# Antibody Fv variants against a bacterial DUF2442 domain-containing protein

Target sequence: MLKVKNVIANDDYTLFVELSDGRSGIFDVKPYLEKGVFTQLQDLSYFKQVKPFFCGIVWPNEQDLSADTLVHGLKQVKAA

Starting Fv, numbered sequentially along each chain: VH: EVKLLESGPGLVAPSESLSITCTISGFDLEIAAISWIRQPPGKGLEWLGVIRTLGDTYFNSLFKSRLSITRDNSKSQVFLEMDSLQTDDTAMYYCAKMSYRENLFYWGQGTSVTVSS VL: EIVMTQSPKFMSTSIGDRVNITCKATQNVDNQLTWYQQKPGQSPQALIFLVSKRYTGVPARFTGSGSGTDFTLTINNVKSEDLADYFCLQIESAPATFGSGTKLEIK

All structures and outcomes here are computed predictions, and none has been checked by experiment.

## Light S to L at position 93

With S to L at light position 93, in CDR-L3, predicted binding stayed about the same. The serine had only grazed target K3 and F54, whereas leucine packed against K3. That nonpolar contact with a lysine apparently added little, and the starting design remained the current lead.

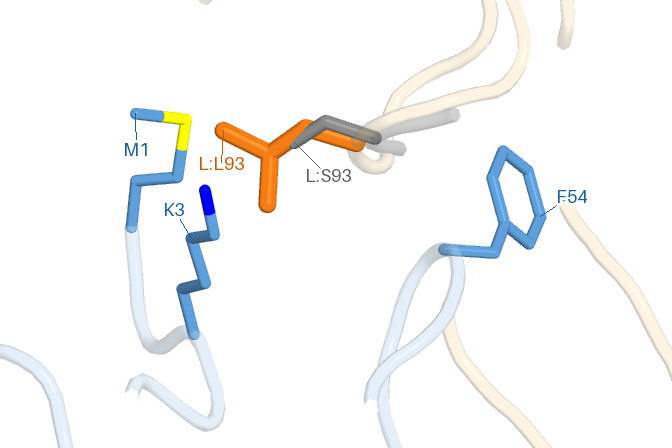
Light S to L at position 93 near target M1, K3 and F54, with the old side chain gray, the new one orange and target residues blue. In every panel, a dashed line is a polar contact in that particular model; the discussion ignores those that don't recur across predictions.

## Heavy 99 and light 91, 95 and 96

This variant combined heavy S to N at position 99 with light I to F at 91, P to V at 95 and A to V at 96. It was predicted to bind worse and was dropped. Light I91 had rested on target F53 and F54, light A96 on F54, and light P95 on M1. Larger side chains may have crowded the phenylalanines, but the modelled complex was too uncertain to tell.

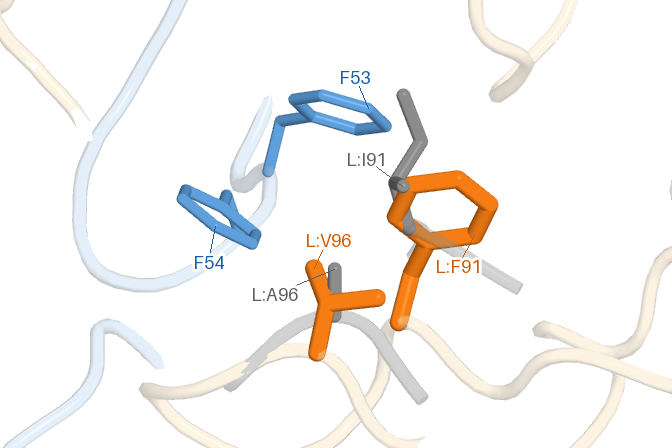
Light I to F at position 91 and A to V at 96, beside target F53 and F54.

## Heavy 54 and 101

Heavy L to V at position 54 and R to D at 101 gave worse predicted binding, leaving the current lead in place. In CDR-H2, L54 had packed against target Y32 and F38, which a shorter valine might struggle to reach. In CDR-H3, R101 had lain near target E62, where aspartate could be repelled. Without a reliable pose, neither idea could be confirmed.

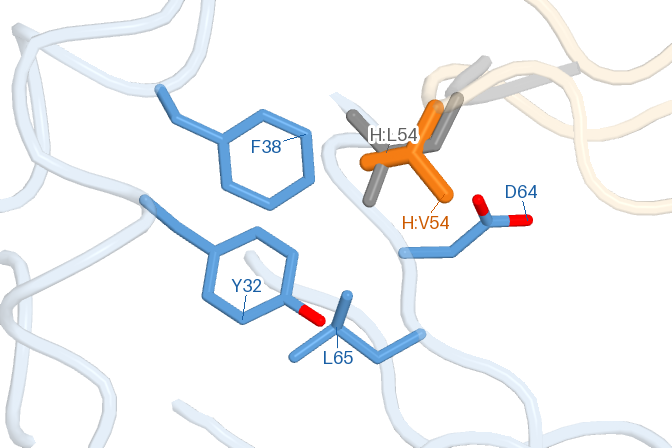
Heavy L to V at position 54, with target Y32, F38, D64 and L65.

## Heavy 54, 56, 99 and 100

The heavy changes were L to Q at position 54, D to K at 56, S to Y at 99 and Y to L at 100. The variant was predicted to bind worse and was set aside. It replaced the aromatic-facing L54, the D56 that hydrogen-bonded to target S66, and the Y100 that lay against target F53, V58 and E62. Its placement was uncertain, so the cause stayed unresolved.

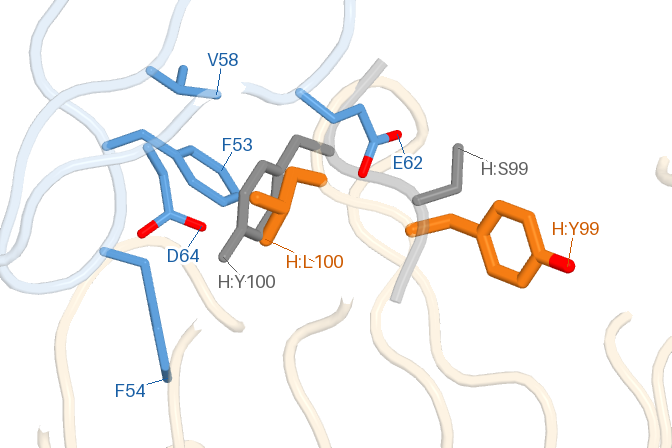
Heavy Y to L at position 100 and S to Y at 99, near target F53, F54, V58 and E62.

## Heavy E to V at position 30

Changing heavy E to V at position 30, in CDR-H1, made no real difference to predicted binding. Both residues merely brushed target V37, suggesting a peripheral site. Heavy R52 lost a hydrogen bond to the backbone of target L65, without evident cost. The change was not kept.

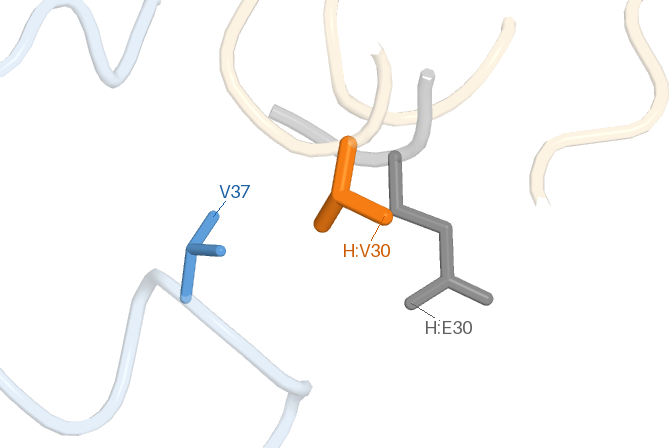
Heavy E to V at position 30, next to target V37.

## Heavy Y to S at position 100

The variant with heavy Y to S at position 100 was predicted to bind far better and became the current lead. Serine kept the packing on target F53 and V58 and the backbone hydrogen bond to E62. It added a side-chain hydrogen bond to E62 and a backbone one to target K51. Heavy I31 also gained packing on target E62 and Q63, although heavy K97 lost its salt bridge to E62. A small hydroxyl-bearing residue probably let the loop settle where the ring had been too bulky.

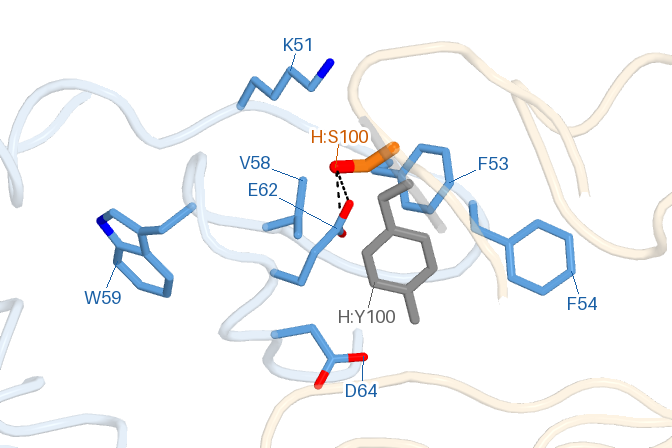
Heavy Y to S at position 100, among target K51, F53, V58 and E62.

## Heavy 50 and 99, light 93 and 94

Heavy V to Y at position 50 and S to Q at 99 came with light S to R at 93 and A to I at 94. Predicted binding was worse, and none was retained. Heavy Y50 and light I94 still packed on target F54, but their bulk may have fitted less well. Light R93 gave up serine's packing on target K3 and brought a positive charge near that lysine. No single change could be blamed.

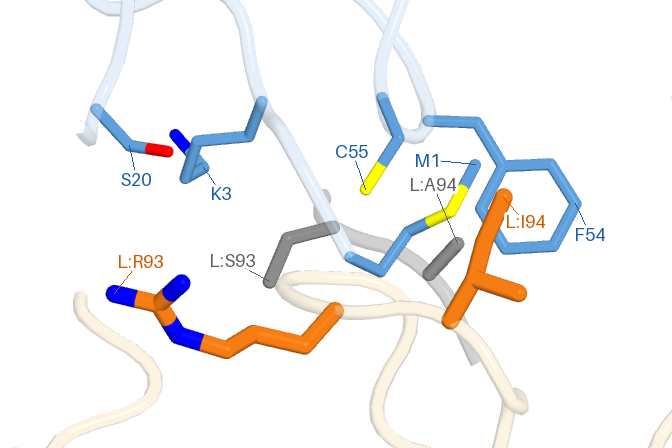
Light A to I at position 94 and S to R at 93, with target M1, K3, F54 and C55.

## Heavy 31 and 100

Together, heavy I to N at position 31 and S to F at 100 were predicted to bind far worse and were discarded. Phenylalanine lacked serine's side-chain hydrogen bond to target E62 and lost the backbone bond to K51. Heavy N31 kept target V37 but no longer packed on E62 or Q63. The result fitted a preference for a small residue at heavy 100, though the asparagine may have contributed.

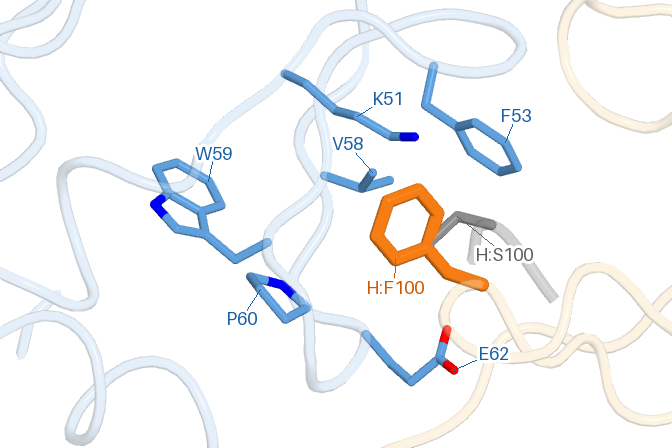
Heavy S to F at position 100, near target K51, F53, V58 and E62.

## Heavy 54 and 99

Predicted binding became far worse with heavy L to D at position 54 and S to A at 99, so the current lead stood. Aspartate left target Y32 and F38 and hydrogen-bonded to S66 and T69, but sat close to the acidic D64. Heavy D56 likewise approached target D68. Lost hydrophobic packing and charge repulsion seemed the likelier causes, since heavy 99 made only glancing contact either way.

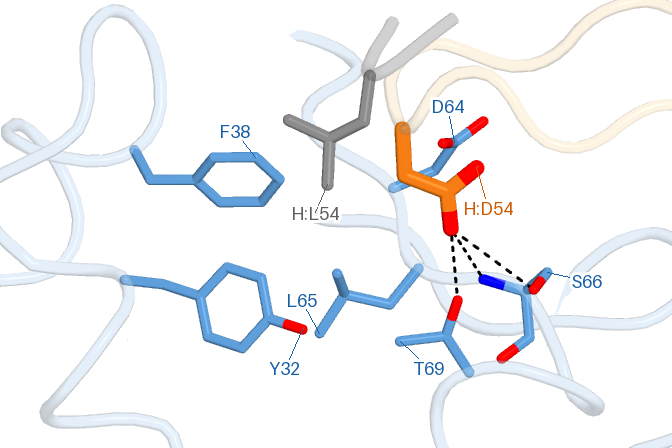
Heavy L to D at position 54, with target Y32, F38, D64, S66 and T69.

## Heavy 52 and light 93

A variant carrying heavy R to N at position 52 and light S to D at 93 was predicted to bind better and became the current lead. Light D93 formed a salt bridge with target K3, which the earlier leucine could not offer. Heavy N52 still packed on target D64 but gave up arginine's salt bridge there and its packing on C55 and S66. Nearby, heavy D56 gained a hydrogen bond to target T69, and heavy Y58 one to the backbone of D68. Either change could have driven the gain.

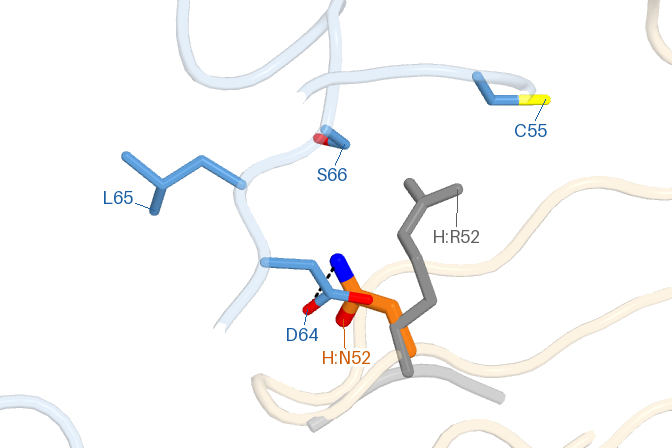
Heavy R to N at position 52, beside target C55, D64, L65 and S66.

## Heavy 56, 58, 99 and 100

Heavy D to K at position 56, Y to E at 58, and S to T at both 99 and 100 led to worse predicted binding and were not adopted. Heavy K56 traded hydrogen bonds with target S66 and T69 for a salt bridge with D68. Heavy E58 lost tyrosine's bonds to the target backbone. Heavy T100 preserved serine's hydrogen bonds, so the losses in CDR-H2 offered a plausible explanation, though heavy I31 also slipped off target E62 and Q63.

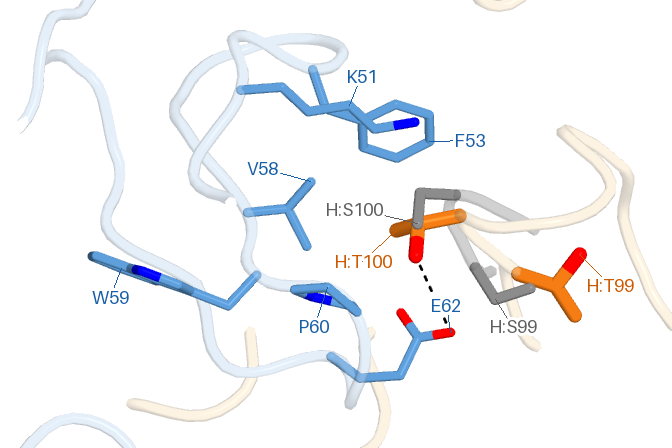
Heavy S to T at positions 99 and 100, near target K51, F53, V58 and E62.

## Heavy T to I at position 53

Heavy T to I at position 53 was predicted to bind better, making this variant the current lead. Threonine's side-chain hydrogen bond to target D64 disappeared, but the backbone bond survived, and isoleucine added packing on target F38 and Q63. Covering that aromatic ring apparently outweighed the polar loss, even as heavy L54 lost contact with target Y32.

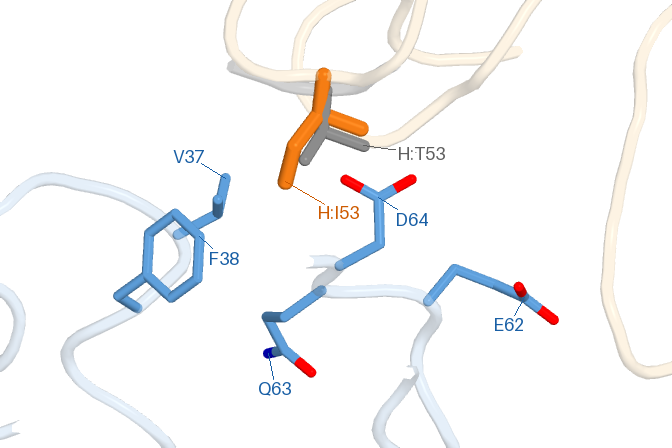
Heavy T to I at position 53, with target V37, F38, Q63 and D64.

## Heavy 52, 58, 103 and 105

This variant made heavy changes of N to M at position 52, Y to T at 58, N to Q at 103 and F to G at 105. It was predicted to bind better and took over as the current lead. Heavy M52 packed on target D64 and S66, giving up asparagine's hydrogen bond, and heavy L54 regained target Y32. Heavy T58 kept tyrosine's contacts with target M1 and C55. Heavy 103 hardly reached the target, and 105 made no lasting contact. Improved CDR-H2 packing was plausible, but no change was isolated.

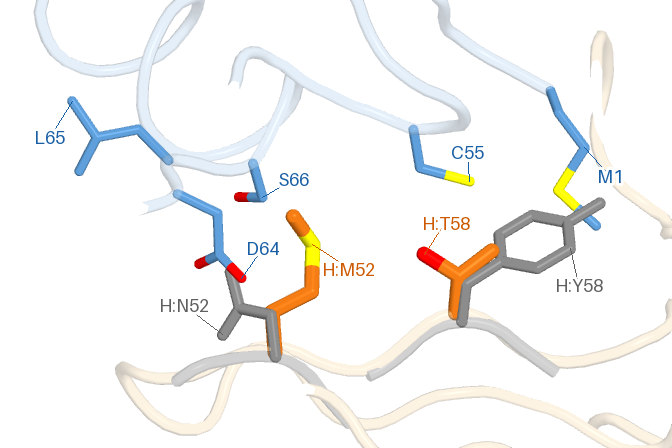
Heavy Y to T at position 58 and N to M at 52, near target M1, C55, D64 and S66.

## Heavy 31, 53, 54 and 99

With heavy I to R at position 31, I to F at 53, L to Y at 54 and S to W at 99, the variant was predicted to bind far worse and was dropped. Heavy R31 lost packing on target E62 and Q63, heavy F53 on Q63 and D64, and heavy W99 on E62. Heavy Y54 touched the same residues as leucine. The larger side chains may collectively have held the loops away from the target strand spanning E62 to D64.

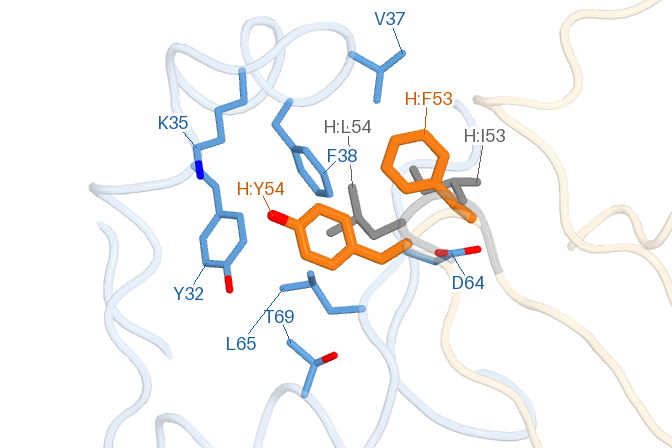
Heavy I to F at position 53 and L to Y at 54, with target Y32, V37, F38 and D64.

## Heavy 30 and 53, light 95 and 96

Heavy E to V at position 30 and I to Q at 53 were joined by light P to I at 95 and A to P at 96. Predicted binding was far worse, and the current lead was kept. Heavy Q53 gained a hydrogen bond to the backbone of target E62 but lost F38. The new light residues kept their contacts, yet light I91 lost target F54 and light D93 its salt bridge to K3, perhaps because moving the proline reshaped CDR-L3. The heavy 30 change had been neutral alone, making it a less likely cause.

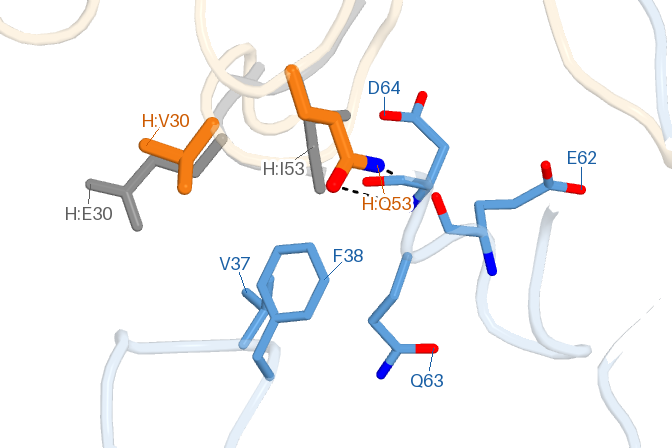
Heavy I to Q at position 53 and E to V at 30, near target V37, F38, E62 and Q63.

## The resulting design

The best design overall: VH: EVKLLESGPGLVAPSESLSITCTISGFDLEIAAISWIRQPPGKGLEWLGVIMILGDTTFNSLFKSRLSITRDNSKSQVFLEMDSLQTDDTAMYYCAKMSSREQLGYWGQGTSVTVSS VL: EIVMTQSPKFMSTSIGDRVNITCKATQNVDNQLTWYQQKPGQSPQALIFLVSKRYTGVPARFTGSGSGTDFTLTINNVKSEDLADYFCLQIEDAPATFGSGTKLEIK

It carried heavy M52, I53, T58, S100, Q103 and G105 and light D93. Its interface was modelled with confidence, and it was predicted to bind far better than the start.

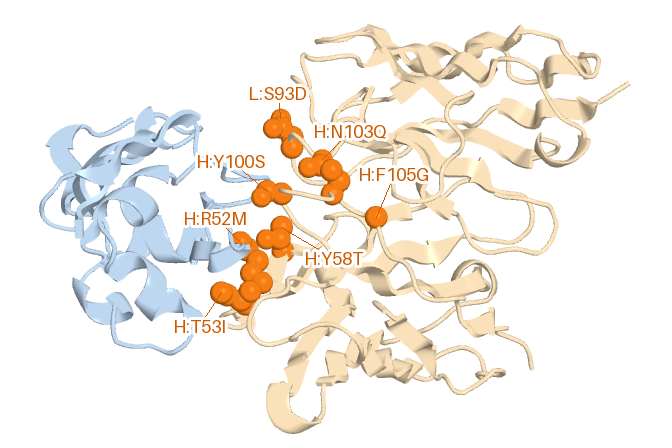
The whole final complex, with the target pale blue, the binder pale orange and side chains that differ from the start as orange spheres.

## What this target wants from a binder

The predictions favored a small hydroxyl side chain at heavy 100, bonding to target E62, and a branched hydrophobic one at heavy 53, against target F38. Single changes supported both. Less directly, they favored keeping heavy I31 on target V37, E62 and Q63, heavy L54 on Y32 and F38, and heavy D56 bonded to S66 and T69. An acid at light 93 suited target K3, while heavy 52 needed no salt bridge to target D64.

Target F54 stayed surrounded by nonpolar residues: heavy W47, V50 and M98 and light I91, A94 and A96. On the evidence of combined changes, the predictions disfavored added bulk around that ring, an acid at heavy 54 and proline changes in CDR-L3. The clearest thing to avoid was an aromatic ring at heavy 100.